The binder covers a mostly helical surface of an EAL domain-containing protein from Enterobacteriaceae, where leucines, isoleucines and a proline form a nonpolar patch bordered by charged and polar side chains.

Target sequence: MKTALMSHLTHGLHNEIEHYRLEPFIDLTCNHIVGYEVLSQLKHHVDTEQWFNRLSGRQQIDLLLEQIKCVHESMAVTCFYNLSVMGFIYLTGVDIERIAAFNHIALEISDSSLLKEMDRKEQYIVFKNARRLQIRGVKIWVDDFCLDDLISLPLYQEKFDGIKIDRKDMRSSHLGEMIDIIKRIVGDIPILIEGVESENDLVKGMRCGANLAQGYYWNDNNLKKNISEIITQNLHEIPS

The starting design is a minibinder of 75 residues: RLDDALEFAQRLLRRFRRYRRRRDDDDDDDDDDDDDDDDDARYFWLGLGGFSDDVIEAYFEFVLRVLRDELRRER

A model of the two together, with the target as the first chain:
């Protein structure tokens, strides 16, 4: 059931949003769904990337707060919400209080590759606001990490609670080495691989040391079948 | 993209090696400071301050190897 579908239709700020949808991610060690990414499904004619790129930092914060309001009260597991670096810069103390009023919130920095290029003062503000959220129990993740970002790892030390590896580089022959160096430089934080679409992708991710995964392998039809088989084979509890 | 990332990593490694030489040589200081390329190198350097010089160099060499391998595959 998608109870979030009903509430976002009334927002003039986000007239092009059709509904919110949830994408599950699987903990590879226990083969259970352990969280969801909250995404805005836009109307047919809208280019999603361009639409998000046009939002101001304030507009992204307002969208985030609306997503949490609509979705999070009905969720008992971690939900991941997207926010750009400009969104992090414009966070106020009131915004942080409103986000942190909920348990099990994670935020993904949707354009984290900008961190190495941005102005030093603005970069400091991003990390400061991320830390203010982390102190309150909010998890902060890097989204879309790819091979080009390996050189950014020193900036990431002690800044983030997890890293999502982009679907393109999940398929790289360097995936295992990438995960190893991330853990050596940044620390032993959770690694999620995106774009898992086959059992071969799943096995590769597990062998290379990924902790979590997302992808079409777990769409609605495959999800029911695959989760039943996984649970039968591996009787593990969902981590808290 | 990969070309830019490779060039950036090479610049940072050269800066690290130059910093290490200045620190270890204890030469008189006259400073013919190069104006190093500036802010981005300094930001990354500070993030590596908890590691030994050998680990830092090994990290840069690994990054360069991975980027070179991926660049060859795209050609």
């Amino acid at each position: 059931m998608k109870t979030a579908l009903m509430s976002h239709l009334t927002h003039g700020l986000h007239n092009e949003i059709e509904h919110y949808r949830l994408e599950p991610f699987i903990d590879l060690t226990c083969n259970h769904i352990v969280g969801y990414e909250v995404l805005s499904q836009l109307k047919h004619h809208v280019d999603t990337e361009q639409w998000f790129n046009r939002l101001s930092g304030r507009q992204q914060i307002d969208l985030l707060l609306e997503q949490i309001k609509c979705v999070h009260e009905s969720m008992a597991v971690t939900c991941f919400y997207n926010l750009s670096v400009m969104g992090f810069i414009y966070l106020t103390g009131v915004d942080i209080e409103r986000i942190a009023a909920f348990n099990h919130i994670a935020l993904e920095i949707s354009d984290s590759s900008l961190l190495k290029e941005m102005d030093r003062k603005e970069q400091y503000i991003v990390f400061k606001n991320a830390r203010r959220l982390q102190i309150r129990g909010v998890k902060i993740w890097v989204d879309d990490f790819c091979l080009d970002d390996l050189i950014s790892l020193p900036l990431y030390q002690e800044k983030f609670d997890g890293i999502k590896i982009d679907r393109k580089d999940m398929r790289s022959s360097h995936l295992g080495e990438m995960i190893d160096i991330i853990k050596r430089i940044v620390g032993d934080i959770p690694i999620l691989i995106e774009g898992v679409e086959s059992e071969n992708d799943l096995v590769k991710g597990m062998r290379c040391g990924a902790n979590l995964a997302q992808g079409y392998y777990w769409n609605d039809n495959n999800l029911k079948k695959n989760i039943s088989e996984i649970i039968t084979q591996n009787l593990h509890e969902i981590p808290s | 993209r990969l070309d830019d990332a490779l060039e950036f990593a090479q610049r940072l490694l050269r800066r690290f090696r130059r910093y290490r030489r200045r620190r270890d040589d204890d030469d008189d200081d006259d400073d013919d400071d190069d104006d190093d390329d500036d802010d981005d190198a300094r930001y990354f350097w500070l993030g590596l301050g908890g590691f030994s010089d050998d680990v830092i160099e090994a990290y840069f060499e690994f990054v360069l190897r991975v980027l070179r391998d991926e660049l060859r595959r795209e050609r």

All structures and binding effects here are computed by a model rather than measured. Each variant is built on the parent sequence, meaning the best design so far, and compared with it. Edits always belong to the binder, and residues numbered above 100 always belong to the target.

Is F8H/D69V bad news for binding?

Result: Yes, predicted binding suffers. In the binder's first helix, H8 rests on target I151 as the phenylalanine did, and in the third, V69 still meets target H174. Binder F44, however, loses I151. A polar ring may be a poorer partner for isoleucine, but neither edit can be blamed separately.

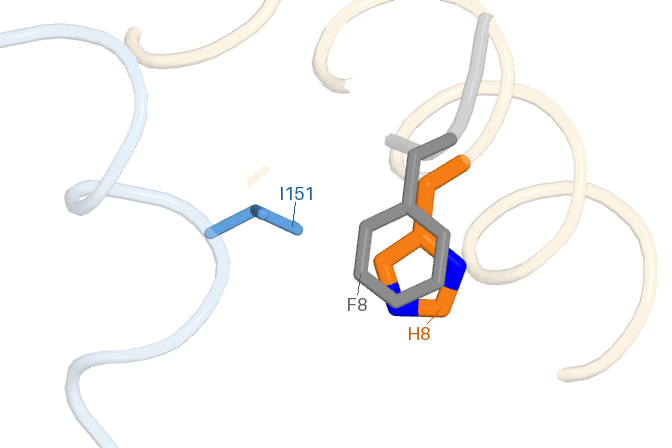
F8H beside target I151, with the old side chain in gray, the new one in orange and the target in blue. The close-ups each come from a single predicted structure, whose polar contacts are dashed; the text goes by what most predictions agree on, which may be fewer bonds.

Is it true that R1F would leave binding unaffected?

Result: No, binding is expected to drop. Arginine and phenylalanine alike only graze target D148 from the binder's tip. Farther away, binder Y59 stops packing against target I151, though the local contacts offer no clear explanation for the drop.

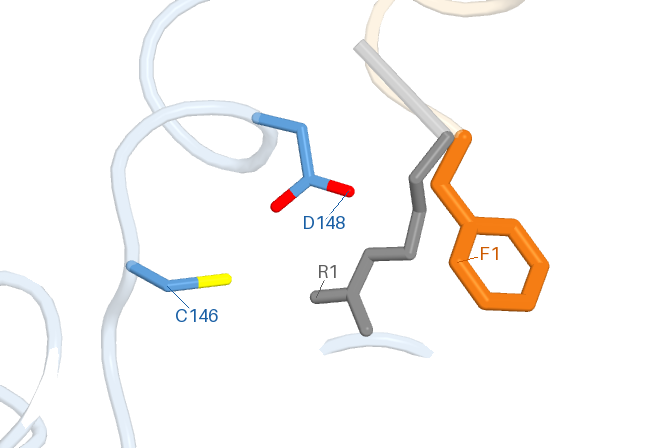
R1F with target C146 and D148.

Would you class L2F/F8M/L12D/V66L as affinity-enhancing, affinity-reducing or neutral?

Result: Affinity-reducing, by prediction. In the first helix, F2 settles onto target D148 and M8 reaches E117 as well as I151, but D12 nearly loses the contact leucine had with I151. In the third helix, L66 keeps target H174 and trades L147 and L150 for E177. Placing a charge near a nonpolar patch is one plausible cost.

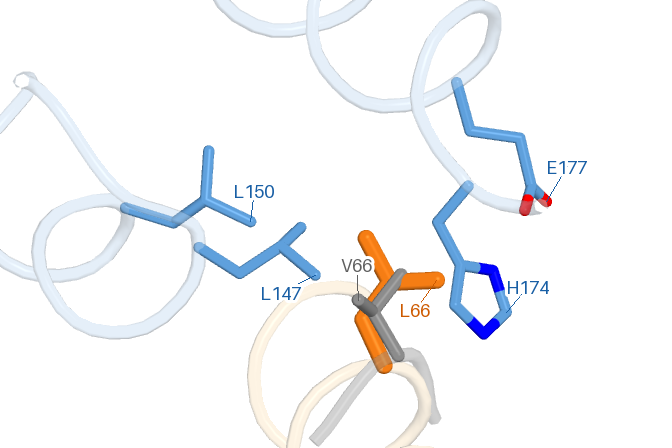
V66L with target L147, L150, H174 and E177.

What does V66A do to predicted binding?

Result: Improvement. Valine in the third helix touches target L147, L150 and H174, whereas alanine touches only H174. A smaller side chain may let the helix sit more comfortably, and alanine generally favors a helix more than valine does. Fewer contacts need not mean a poorer design. V66A joins the parent sequence.

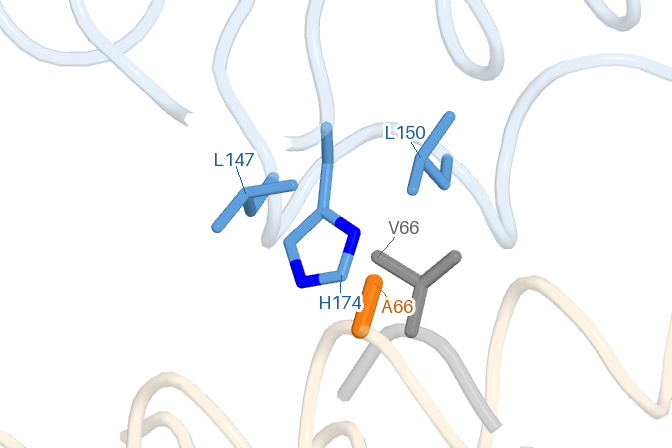
V66A with target L147, L150 and H174.

Does E70L spell trouble for binding?

Result: Yes, modelled binding weakens. Leucine preserves this third-helix position's contact with target L147 but cannot replace the glutamate's salt bridge to K168. Binder A9, Y59 and F60 also stop packing against target I151. The charge pair appears to be worth keeping.

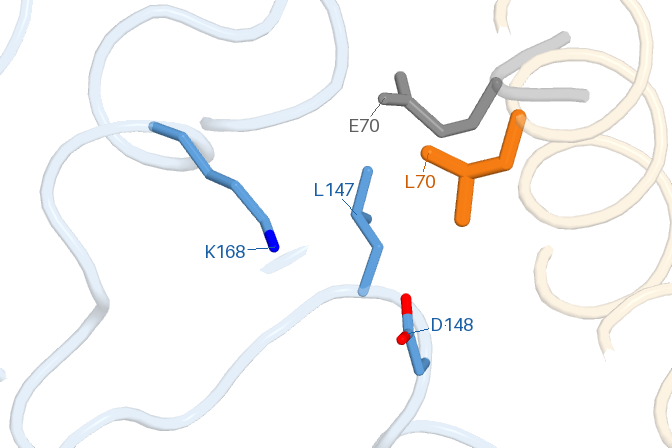
E70L with target L147, D148 and K168.

Would binding stay the same with R1K/F44M?

Result: No, it is predicted to fall. K1 remains on the fringe, brushing target D148 but no longer E117. In the second helix, M44 adds target P154 and L155 to the S152 contact that phenylalanine made, and binder L67 picks up L147. These added contacts leave the decline unexplained.

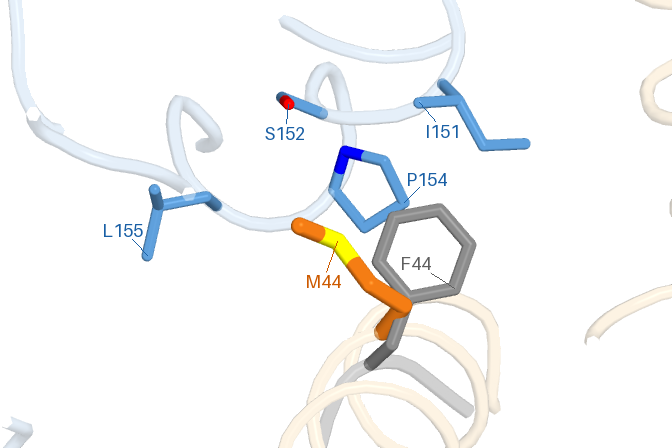
F44M with target I151, S152, P154 and L155.

Is D40E/L48N/F60I/L67I affinity-enhancing, affinity-reducing or neutral?

Result: Affinity-reducing in the model. In the second helix, E40 loses a faint contact with target R120, and N48 gives up leucine's hold on P154 and I185. In the third, I60 stays on target I151, while position 67 shifts from D148 to L147. Binder G47 also loses its backbone hydrogen bond to Q157, and Y59 leaves P154. Uncovering the proline may contribute.

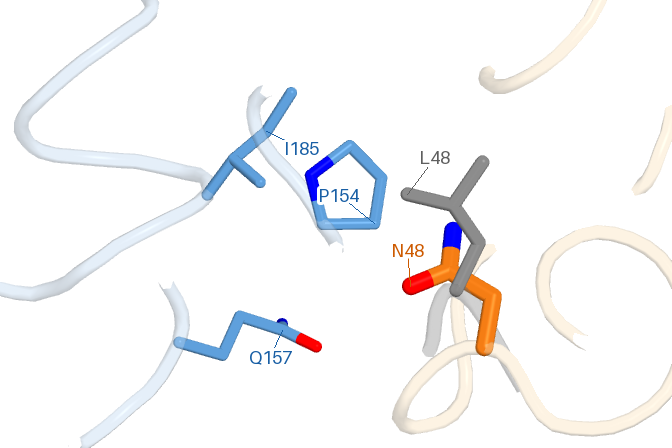
L48N with target P154, Q157 and I185.

Which verdict describes the predicted effect of F44W/F51L on binding?

Result: None. Where F44 touched target S152, tryptophan lies against I151, P154 and L155 and hydrogen-bonds to the I151 backbone. In the loop, L51 keeps target I185. Binder V55 gains R184, but Y59, F60 and V63 all lose their packing on I151. Gains and losses may roughly cancel, and the parent sequence stays as it is.

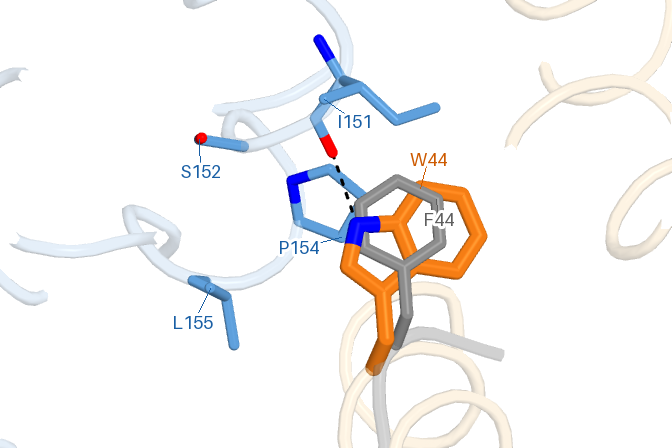
F44W with target I151, S152, P154 and L155.

Is F44I/Y59H bad news for the interface?

Result: Yes, predicted binding suffers badly. The binder can no longer be placed reliably, so only the old contacts can guide us. In the parent sequence, F44 touches target S152, while Y59 in the third helix hydrogen-bonds to the backbone of L150 and I151 and nestles among I151, L153, P154, I181 and I185. The shorter histidine probably cannot do both jobs, although F44I may share the blame.

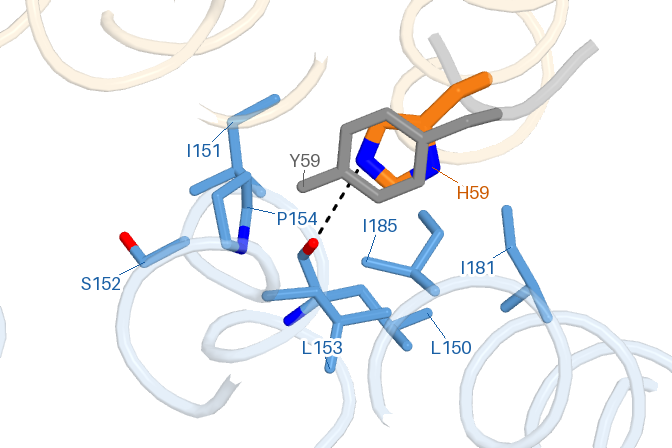
Y59H with target L150, I151, S152, L153, P154, I181 and I185.

Is it true that R1N/L48F/V55A/F62Q would make no difference to binding?

Result: No, computed binding drops. F62 in the third helix spans target L150, H174, E177, M178 and I181; glutamine keeps only I181 and adds a hydrogen bond to R184. F48 retains target P154 and I185, N1 skims D148, and A55 loses a light touch on I185. Binder Y59 also loses L153, and D69 its hydrogen bond to H174. The missing ring at 62 is a likely contributor.

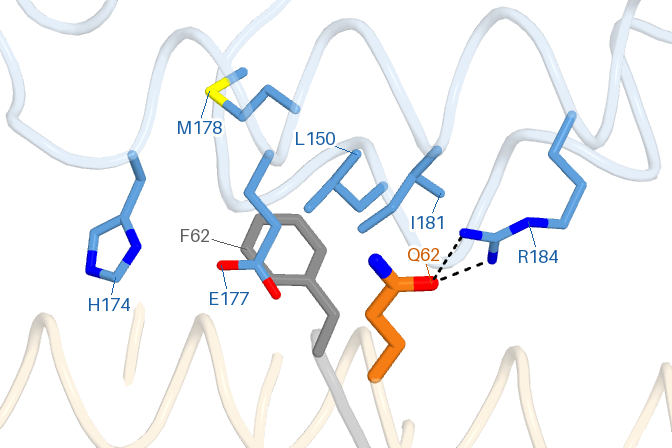
F62Q with target L150, H174, E177, M178, I181 and R184.

Does A9L enhance affinity, reduce it or count as neutral?

Result: Neutral, as modelled. Alanine in the first helix sits against target I151, which the larger leucine only brushes. Binder L12, Y59 and F60 lose their packing there as L67 gains it. The contacts seem to rearrange without net benefit, and the edit is not kept.

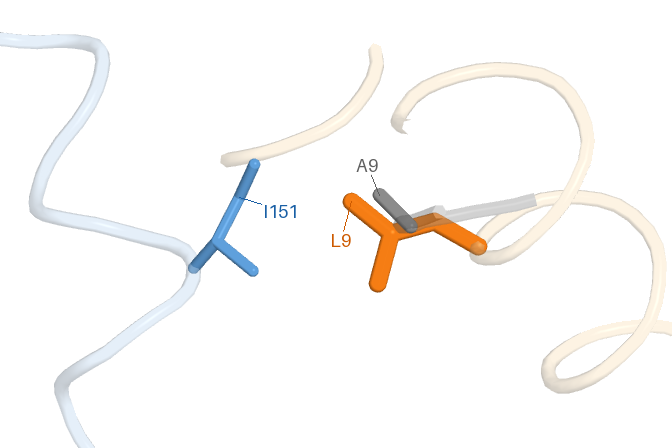
A9L with target I151.

What is the expected binding consequence of D40L/F44V/F51Q/F60L?

Result: Decline. L40, like the aspartate, hardly reaches target R120, and position 44 moves from S152 to P154. Q51 keeps target I185 and adds a hydrogen bond to the R184 backbone, while L60 nearly lets go of I151. Binder Y43 loses R120 and Y59 loses P154, so reduced packing may outweigh the new bond.

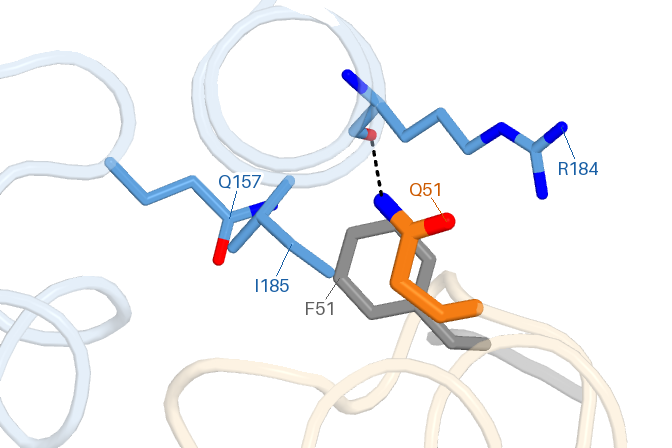
F51Q with target Q157, R184 and I185.

Does R1E hurt binding?

Result: Yes, the prediction is weaker binding. Arginine lies just within reach of target E117 and D148, and glutamate grazes only D148. An acid near these acidic residues could be repelled, but such faint contacts cannot establish the cause, and repulsion would not explain the earlier R1F outcome.

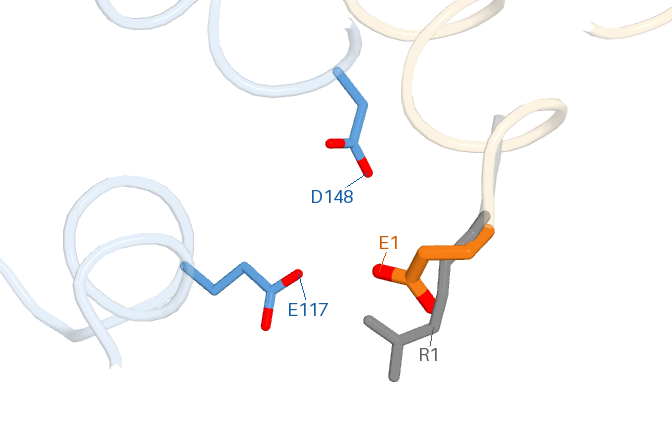
R1E with target E117 and D148.

Would Y43F/L48F/F60Y/D69N leave binding unchanged?

Result: No, predicted binding falls steeply, and no dependable arrangement of the complex emerges. In the parent sequence, Y43 lies on target R120, L48 on P154 and I185, and F60 on I151, while D69 hydrogen-bonds to H174. Each edit looks conservative, yet together they alter contacts across the interface, and the damage cannot be traced to any one.

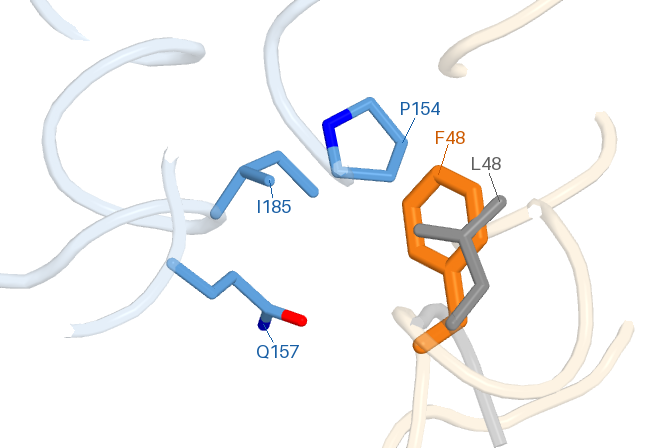
L48F with target P154, Q157 and I185.

How would you classify A5Y/F51H: affinity-enhancing, affinity-reducing or neutral?

Result: Affinity-enhancing, by prediction. A5 in the first helix scarcely reaches target D148, but tyrosine lies against K116, D148 and I151 and hydrogen-bonds to E117. In the loop, H51 preserves the ring contact with target I185 and adds hydrogen bonds to Q157 and the I185 backbone. Binder A9, L12 and Y59 lose packing on I151. Rings that also hydrogen-bond seem to suit the patch's polar border, though their separate shares are unknown. Both edits enter the parent sequence.

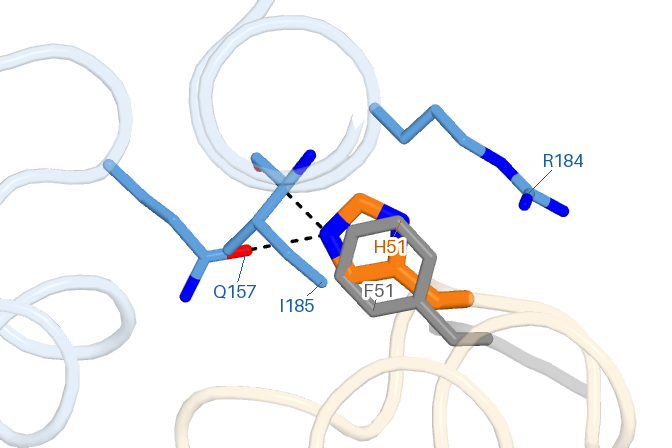
F51H with target Q157, R184 and I185.

What verdict sums up the modelled effect of F62Y/R65K on binding?

Result: Decline, and a large one. The binder's placement becomes too uncertain to read new contacts. F62 normally fits among target L150, H174, E177, M178 and I181, and nearby R65 forms a salt bridge with E177. The added hydroxyl may not fit, or lysine may pair less well with the glutamate.

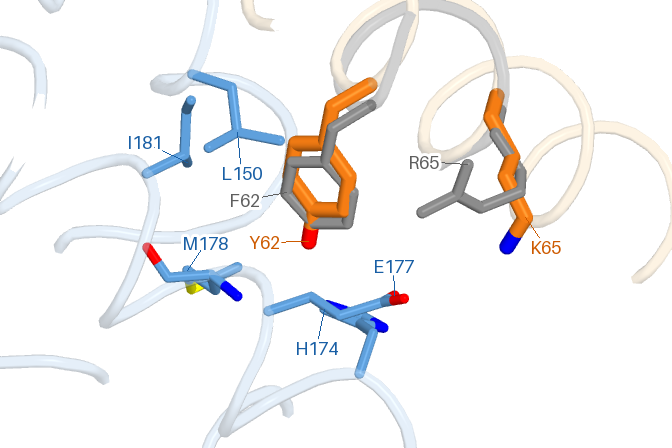
F62Y/R65K with target L150, H174, E177, M178 and I181.

Is R1S/D40L/F44V/L67Y bad news for binding?

Result: No, good news: predicted binding rises. L67 in the third helix touches only target L147, whereas tyrosine covers L147, D148, L150 and I151 and hydrogen-bonds to the backbone of L147, D148 and I151. L40 rests on target K116 and S152, where aspartate had no lasting contact. Position 44 loosens from P154 and grazes I151, and position 1 stays free of the target.

Elsewhere, binder D39 gains a salt bridge to target R120, although binder R42 brings a like charge near it and L48 loses I185. Y67 is a tempting explanation, since D40L and F44V also appeared in a poorer variant, but it is never tested alone. All four edits are kept.

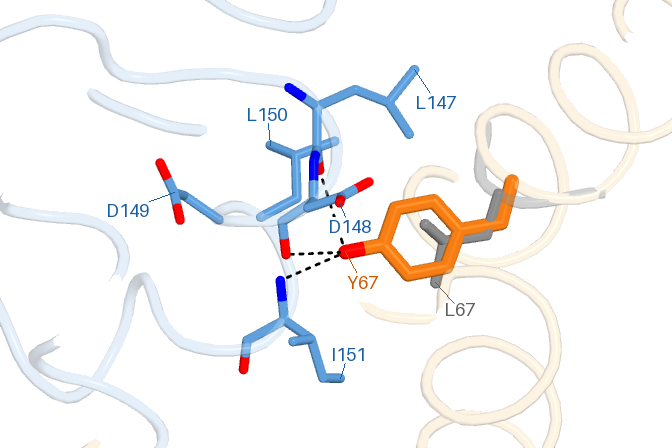
L67Y with target L147, D148, D149, L150 and I151.

The best design overall carries R1S/A5Y/D40L/F44V/F51H/V66A/L67Y. It is predicted to bind far better than the starting design, and its interface is modelled with confidence.

Final sequence: SLDDYLEFAQRLLRRFRRYRRRRDDDDDDDDDDDDDDDDLARYVWLGLGGHSDDVIEAYFEFVLRAYRDELRRER

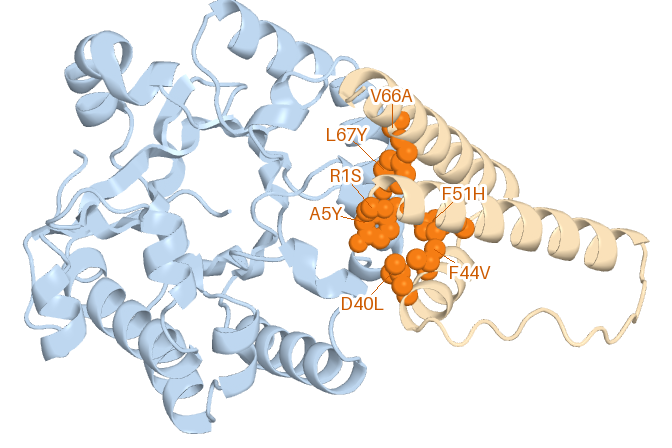
The final complex, with the target in pale blue, the binder in pale orange and the side chains that differ from the start as orange spheres.

What, then, does this target want from a binder? The predictions favor aromatic side chains on its nonpolar patch: tyrosines at binder positions 59 and 67, which both pack and hydrogen-bond to the target backbone around I151, and phenylalanine at 62 against L150, M178 and I181. Beside them, small alanine is preferred to valine at 66, the only gain traced to a single edit.

Toward the border, the predictions favor rings with polar groups, with binder Y5 reaching target E117 and H51 reaching Q157. The best design also has nonpolar F8, L40 and L48 against the target, and salt bridges from binder D39, R65 and E70 to target R120, E177 and K168, respectively.

The predictions argue against trading the charge at binder position 70 for leucine, and against phenylalanine or glutamate at position 1. With less certainty, because the edits came in groups, they also discourage replacing Y59 or F62 and putting polar side chains at 8, 12 or 48.